The target was an Arm DNA-binding domain-containing protein from Flavobacterium.

Target sequence: MKRKVSILFYAKRAKANVNGLVPIYTRITINGKRIELSSNRFVEISKWSTEAGKMKGNSEEARSINNHLDMLRIQIIDMQMELGLT

Starting nanobody, numbered sequentially along its chain: QVQLQESGGGLVQAGGSLRLSCAASGSKFIILQAGWYRQAPGKEREFVAGINVFGVTEYADSVKGRFTISRDNDTVYLQMNSLKPEDTAVYYCAAVALLSDPSLGFRDYWGQGTQVTVSS

Co-folded model of the target and the binder:
């Protein structure tokens, strides 16, 4: 079973703007190859959980950002389930 | 696999507009990034515009404000306004797609190109 797609969401601190907002990037890794994508979302670094790979809390902003990021994860899972089921 | 097919090229006078389309078809896939490149005779292929799965866009400086990239499911569009003779080139669609079989990983795909000619 080759389910080796790793998806990481992270705040790319090197690209922070002067207001302390940091763009969120997505890294997809398969078999040692990876691609990085801007997610068109920004977060205050203090509100980002590196360990959880998402924005902290249950605010409207947090839900919006975390759902935006999870759409890709869900698409990948759905595609993999079609392969794995039958 | 995935096949990319461009359309919408042609001849247009300077100041005119064209809209290119790139339709992706094939086995199940997710397009992670897609974009347009162009190559004029005697020149190297150059980046024009790109869009990723999150809708983030990027443009070459030479086309900013005139070209707009967008996507609708598995079709990518390039709206080209205020065309100049310097925009004359073969335009290629390119994509990075994640295939349904994870062991295949992601792959780069290219279309065969569509000619855009801008007359003065």
């Amino acid at each position: 079973m080759k389910r080796k797609v790793s998806i990481l969401f992270y705040a790319k601190r090197a690209k922070a703007n002067v207001n302390g907002l940091v763009p969120i990037y997505t890294r997809i890794t398969i078999n040692g190859k990876r691609i990085e994508l801007s997610s068109n979302r920004f977060v205050e670094i203090s509100k980002w959980s590196t360990e959880a790979g998402k924005m902290k809390g249950n605010s409207e902003e947090a839900r919006s950002i975390n759902n935006h990021l999870d759409m890709l994860r869900i698409q990948i899972i759905d595609m993999q389930m079609e392969l794995g089921l039958t | 696999q995935v096949q990319l097919q461009e359309s919408g090229g042609g001849l247009v006078q300077a100041g005119g507009s064209l809209r290119l389309s790139c339709a992706a078809s094939g086995s199940k896939f997710i397009i992670l990034q897609a974009g347009w490149y162009r190559q004029a005779p005697g020149k190297e292929r150059e980046f024009v515009a790109g869009i990723n799965v999150f809708g983030v866009t990027e443009y070459a400086d030479s086309v900013k404000g005139r070209f707009t990239i967008s996507r609708d499911n598995d079709t990518v569009y390039l709206q080209m306004n205020s065309l100049k003779p310097e925009d004359t080139a073969v335009y290629y669609c390119a994509a990075v797609a994640l295939l349904s079989d994870p062991s295949l990983g992601f792959r780069d795909y290219w279309g065969q190109g569509t000619q855009v000619t801008v007359s003065s």

Nothing here was measured: every structure and every effect on binding is a prediction.

The first variant, Phe29→Tyr/Ile30→Val/Leu99→Tyr/Ser100→Lys, underperformed the starting design in silico by a wide margin and had no reliable binding pose. In the binder's CDR1, Ile30 had rested on the target helix at Gln75, Ile76 and Met79. Ser100 in CDR3 also met Met79, which Phe29 and Leu99 only grazed. A shorter side chain at 30 and a charged one at 100 may have suited this largely nonpolar surface poorly, but the swaps could not be judged separately.

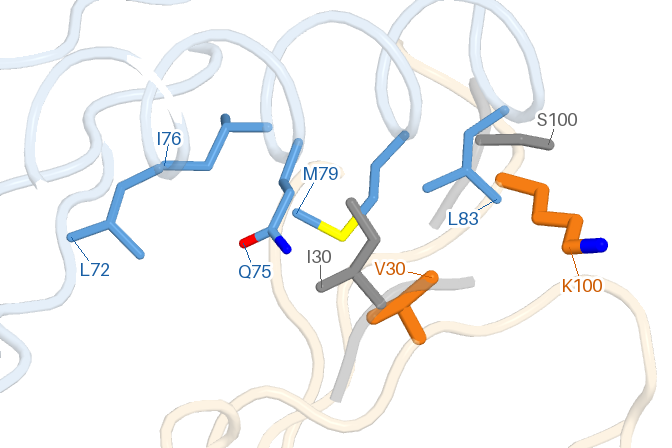
Ile30→Val and Ser100→Lys near target Gln75, Ile76 and Met79, with old side chains in gray, new ones in orange and target residues in blue. Here and below, any dashes link polar atoms that lie close in one sampled model; the text follows the consensus of the predictions, so the two can differ.

Lys28→Ile/Gln33→Glu also underperformed severely in silico, leaving the docking uncertain. The binder's Lys28 had formed a salt bridge with target Glu82, which isoleucine cannot do. Its CDR1 neighbor Gln33 had lain against Ile35 and Leu37 on a target strand, where a carboxylate would probably be costly to bury.

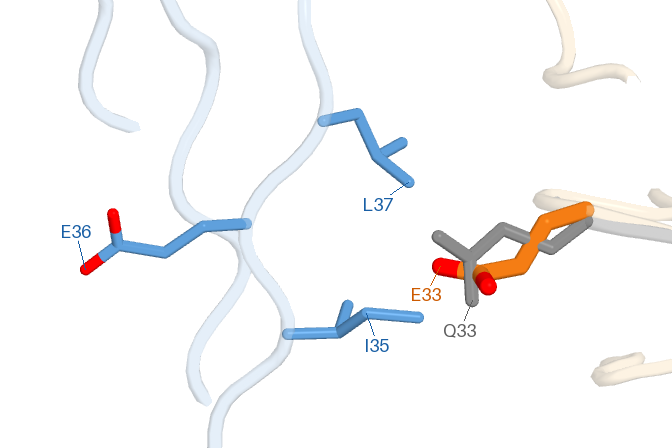
Gln33→Glu beside target Ile35, Glu36 and Leu37, with the variant overlaid on the earlier design's pose.

With Lys28→Gly/Gln33→Glu/Val56→Thr/Val96→Glu, the nanobody again underperformed heavily in silico and found no dependable placement. Besides removing the lysine and repeating the glutamate at 33, this variant altered CDR2 Val56, next to target Ser38 and Asn40, and CDR3 Val96, which touched target Ile35. Putting acidic groups at both 33 and 96, beside the same hydrophobic target residue, was a plausible liability.

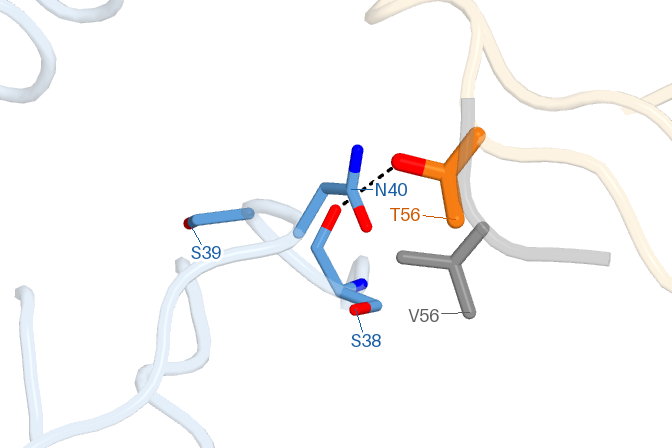
Val56→Thr next to target Ser38, Ser39 and Asn40.

Phe29→Trp/Asn52→Leu strongly underperformed the starting design in silico, with no trustworthy pose. The binder's Phe29 had scarcely reached target Met79, whereas Asn52 in CDR2 had hydrogen-bonded to the backbone of target Ser38. Leucine is similar in size to asparagine but cannot make that bond. This offered one explanation, although the bulkier tryptophan could also have disturbed CDR1.

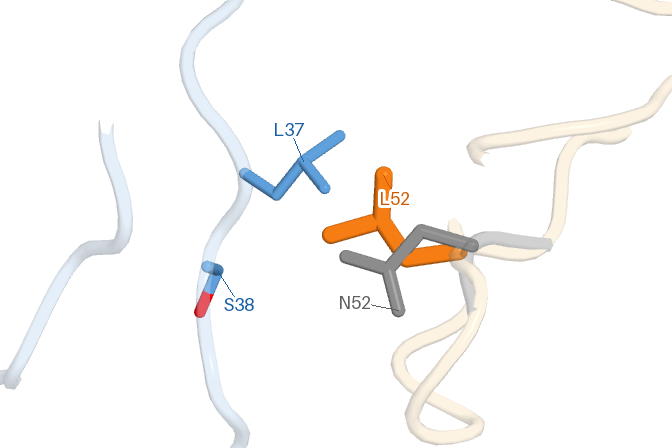
Asn52→Leu near target Leu37 and Ser38, with the variant superimposed on the earlier design's pose.

Val56→Thr/Leu104→Met outperformed the starting design in silico and became the best design so far. Threonine has the shape of valine but carries a hydroxyl, and the binder's Thr56 kept the contact with target Ser38 while adding a hydrogen bond to its backbone. Position 104 in CDR3 had no persistent target contact either way, so the new bond was the likelier, though unproven, source of the gain. The improvement came despite the loss of the binder's Lys28 salt bridge, and of its Leu32 and Pro102 contacts with target Leu37 and Gln80, respectively.

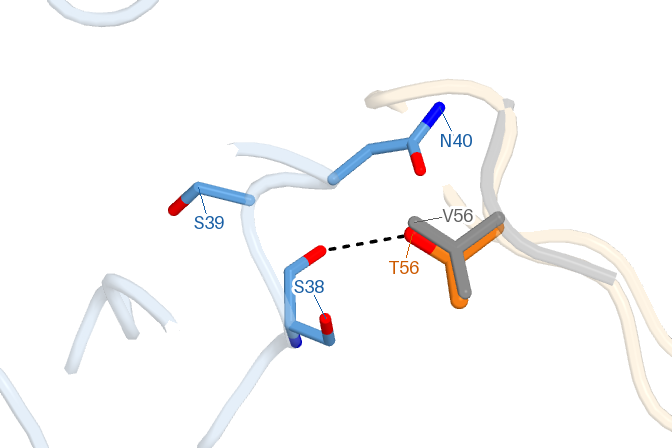
Val56→Thr alongside target Ser38, Ser39 and Asn40.

Adding Val96→Thr/Leu98→Met in CDR3 gave a variant that outperformed its parent in silico, and both swaps were carried forward. The binder's Thr96 sat on target Ile35 just as valine had. Leu98, by then resting on target Ile30, gave way to a methionine that also reached target Met79, Leu83 and Leu85. This longer, flexible side chain appeared well suited to spanning the hydrophobic surface between strand and helix, though its effect was not isolated.

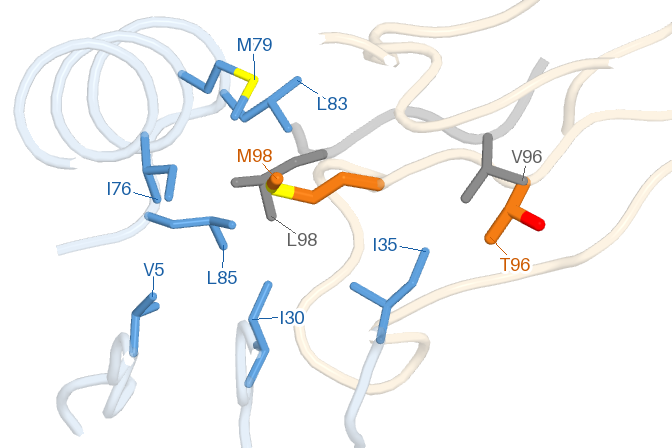
Leu98→Met and Val96→Thr among target Ile30, Ile35, Met79, Leu83 and Leu85.

Lys28→Glu/Ile30→Leu/Pro102→Ala/Gly105→Arg underperformed the best design so far drastically in silico, and its pose was unresolved. The binder's Lys28 had been hydrogen-bonding to the backbone of target Glu82, while its Ile30 lay on target Met79, Glu82 and Leu83. In CDR3, Pro102 had touched target Arg3 and made a backbone hydrogen bond to target Asn31, and Gly105 had skimmed target Lys33. Like charges may have repelled near both Glu82 and Lys33, and replacing proline and glycine could have reshaped the loop.

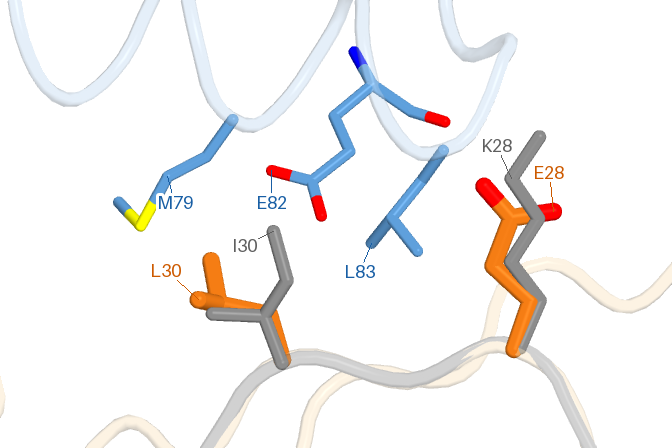
Lys28→Glu and Ile30→Leu near target Met79, Glu82 and Leu83, with the variant placed on the earlier design's pose.

Ser103→Phe/Phe106→Ile performed about level with the best design so far in silico and was not kept. The binder's Phe106 had covered target Ile28, Ile30, Lys33, Arg34 and Ile35, of which isoleucine retained only Ile30. Position 103 went from brushing target Lys33 to making a backbone hydrogen bond with target Asn31. Elsewhere, binder Arg107 approached the like-charged Lys33, and Thr56 lost a hydrogen bond to the backbone of target Asn40. The contacts did not explain why these losses cost so little.

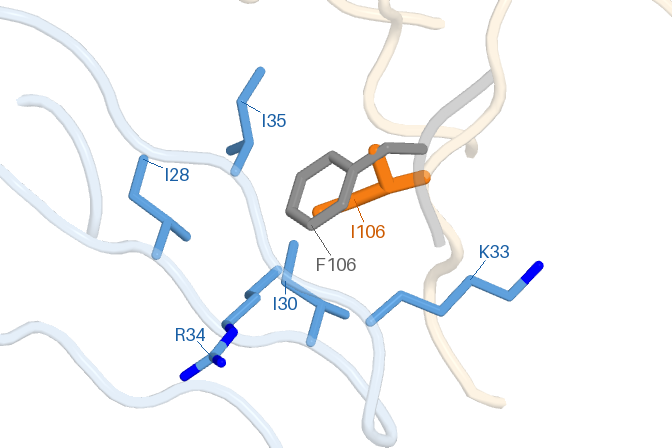
Phe106→Ile against target Ile28, Ile30, Lys33, Arg34 and Ile35.

The CDR2 variant Asn52→Phe/Phe54→Leu underperformed badly in silico, yielding no credible complex. The binder's Phe54 had bridged target strand residues Thr26 and Leu37 and helix residues Leu72, Gln75 and Ile76, a spread that leucine would probably cover less fully. Phenylalanine at 52, like leucine earlier, could not supply the side-chain hydrogen bond to the backbone of target Ser38.

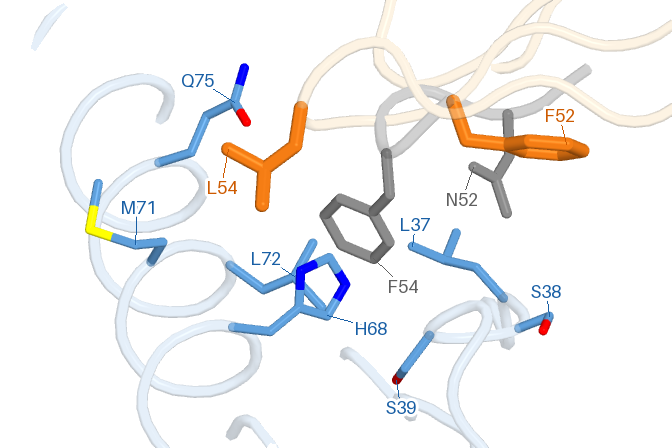
Phe54→Leu and Asn52→Phe near target Leu37, Ser38, Leu72 and Gln75.

For Phe29→Met/Asp101→Gln, the result was marked underperformance in silico and no settled pose. The binder's Phe29 had made only glancing contact with target Leu83, and its Asp101 with target Arg3, so direct contacts did not account for the drop. One possibility was that Phe29 supported the shape of CDR1, as this residue often does in antibodies.

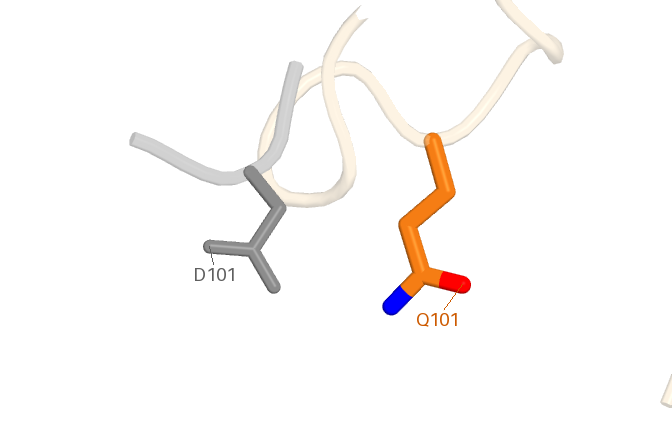
Asp101→Gln, with the variant overlaid on the earlier design's pose and no target residue close enough to draw.

Leu32→Gln/Phe106→Ile greatly underperformed in silico and could not be placed reliably. The binder's Leu32 in CDR1 had nestled against target Ile35 and Met79, nonpolar partners that offer little to an amide. Isoleucine at 106 had already been tolerated, so suspicion fell on the glutamine, unless the earlier Phe103 had compensated for the loss of Phe106.

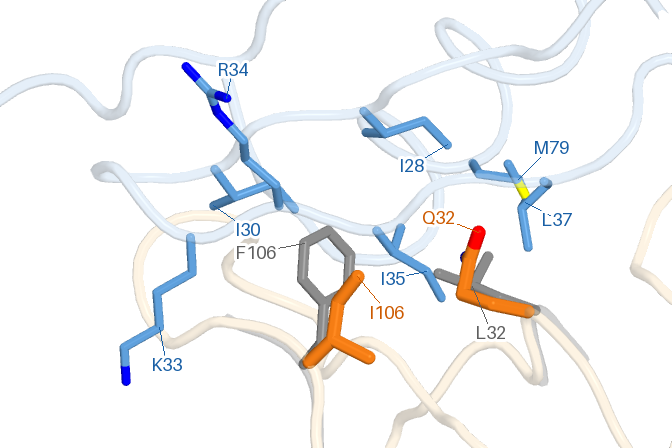
Phe106→Ile and Leu32→Gln near target Ile30, Ile35 and Met79, with the variant superimposed on the earlier design's pose.

Ile30→Val/Leu32→Phe/Thr96→Arg/Leu99→Ile likewise underperformed by a large margin in silico, without a convincing pose. The variant shortened binder residue 30 against the target helix and enlarged residue 32 beside target Ile35 and Met79. It also put a long, charged side chain where Thr96 had met Ile35, which, like the earlier glutamate, may have been hard to accommodate. The binder's Leu99 had been only marginally involved, near target Leu83 and Leu85.

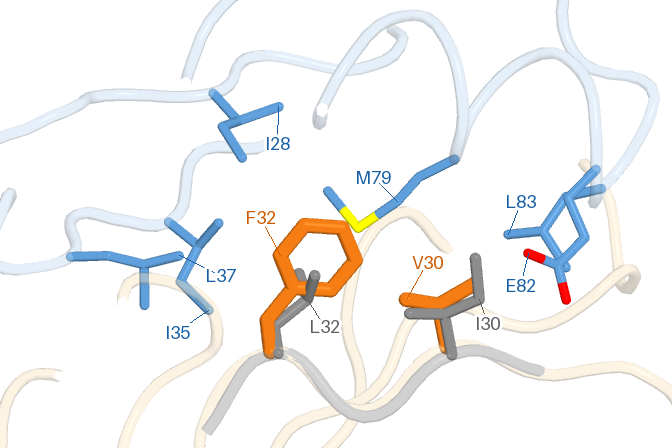
Ile30→Val and Leu32→Phe near target Ile35, Met79, Glu82 and Leu83, with the variant placed on the earlier design's pose.

Phe54→His/Pro102→Glu underperformed sharply in silico, and its binding mode was unclear. Histidine kept a ring at binder position 54, but a smaller, more polar one, presumably a poorer match for target Leu37, Leu72 and Ile76. Glutamate at 102 might have paired with target Arg3, yet it also removed a proline that may have held the CDR3 backbone toward target Asn31.

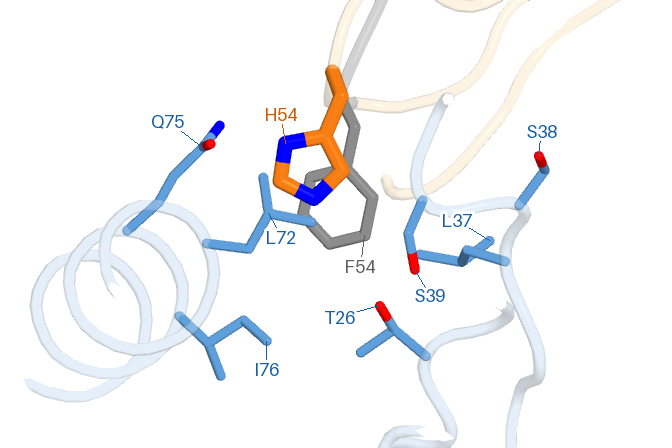
Phe54→His among target Thr26, Leu37, Leu72, Gln75 and Ile76, with the variant overlaid on the earlier design's pose.

Substantial underperformance in silico also followed Val53→His/Met98→Tyr/Leu99→Val/Phe106→Ala, for which no firm pose emerged. Alanine removed most of the binder side chain covering the target strands around Ile30 and Ile35, while a rigid tyrosine replaced the adaptable Met98. Either could have spoiled hydrophobic packing. The other swaps were harder to read, since the binder's Val53 had bonded to target Gln75 through its backbone and Leu99 was peripheral.

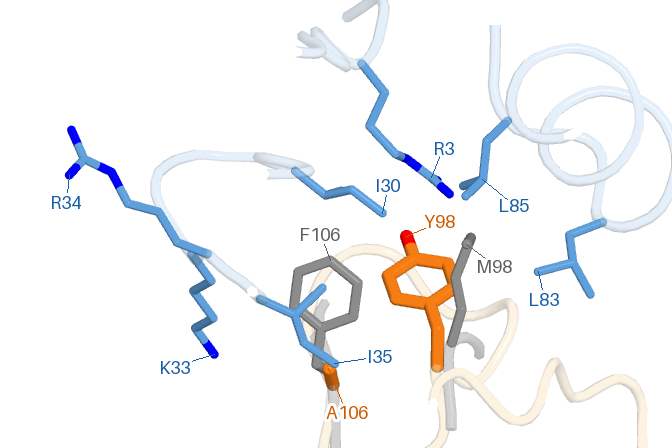
Met98→Tyr and Phe106→Ala near target Ile30, Ile35, Leu83 and Leu85, with the variant superimposed on the earlier design's pose.

Ile30→Arg/Asp101→Gln/Phe106→Leu/Arg107→Ala outperformed the best design so far in silico and replaced it. The binder's Arg30 preserved the contacts with target Met79 and Leu83 and formed a salt bridge with Glu82, a dual role suited to its aliphatic stem and charged tip. Leu106 kept the phenylalanine's contacts except target Ile28. Ala107 removed a positive charge and lightly touched target Lys33, while Gln101 made no lasting contact. Its presence here pointed to Phe29→Met as the likelier culprit when those two swaps were paired.

Elsewhere, binder Val53 gained contact with target Met79, and Met104 with target Ile30. Binder Lys28 let go of Glu82 and Leu83, and Leu32 of Met79. The salt bridge was an appealing explanation for the gain, but no swap could be credited alone.

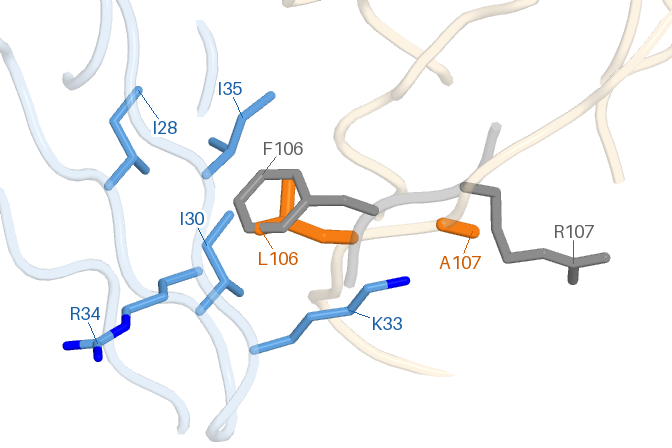
Phe106→Leu and Arg107→Ala beside target Ile28, Ile30, Lys33, Arg34 and Ile35.

Arg30→Thr/Leu106→Ile underperformed this new design severely in silico. The pose shifted: the binder's Thr30, unable to form the salt bridge, left the helix and merely brushed target Leu37, while Ile106 moved from the strands to target Gln75. Binder Met98 also lost contact with target Met79. Weakening the holds on helix and strands together may have let the nanobody slip.

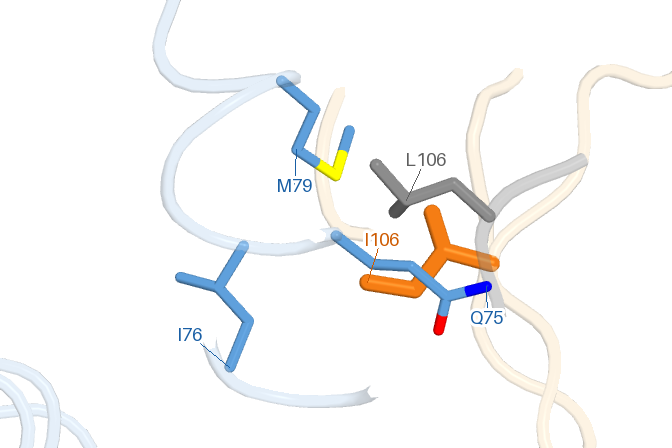
Leu106→Ile near target Gln75, Ile76 and Met79, with the old binder laid onto the new pose.

The best design overall therefore carried Ile30→Arg/Val56→Thr/Val96→Thr/Leu98→Met/Asp101→Gln/Leu104→Met/Phe106→Leu/Arg107→Ala. It far outperformed the starting nanobody in silico, and its interface was predicted with confidence.

Final sequence: QVQLQESGGGLVQAGGSLRLSCAASGSKFRILQAGWYRQAPGKEREFVAGINVFGTTEYADSVKGRFTISRDNDTVYLQMNSLKPEDTAVYYCAATAMLSQPSMGLADYWGQGTQVTVSS

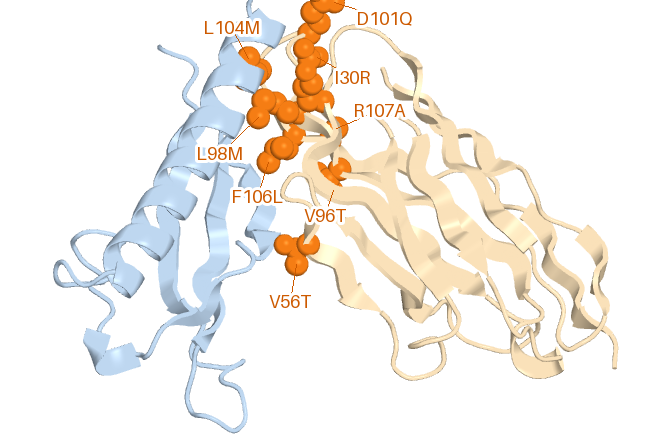
The whole final complex, with the target in pale blue, the binder in pale orange and the side chains that differ from the start as orange spheres.

The predictions favored a binder that covered the hydrophobic surface shared by the target's strands and helix and made polar contacts around its rim. Nonpolar side chains carried the center: binder Phe54 over target Leu37, Leu72 and Ile76, Met98 between target Ile30, Met79 and Leu83, and leucine or phenylalanine at 106 along the strands. Target Ile35 was best served by uncharged partners, namely Leu32, Gln33 and a small residue at 96. At the rim, the models favored a long, positive side chain at binder position 30 for target Glu82, and compact hydrogen-bonding residues, Asn52 and Thr56, for the backbone of target Ser38.

The predictions argued against new charges beside target Ile35, nonpolar replacements for binder Asn52, smaller residues at 54, and short side chains at 30 or 106. Variants that replaced binder Lys28, Phe29 or Pro102 also consistently fared poorly. Because every variant combined swaps, these preferences remained inferences about individual positions.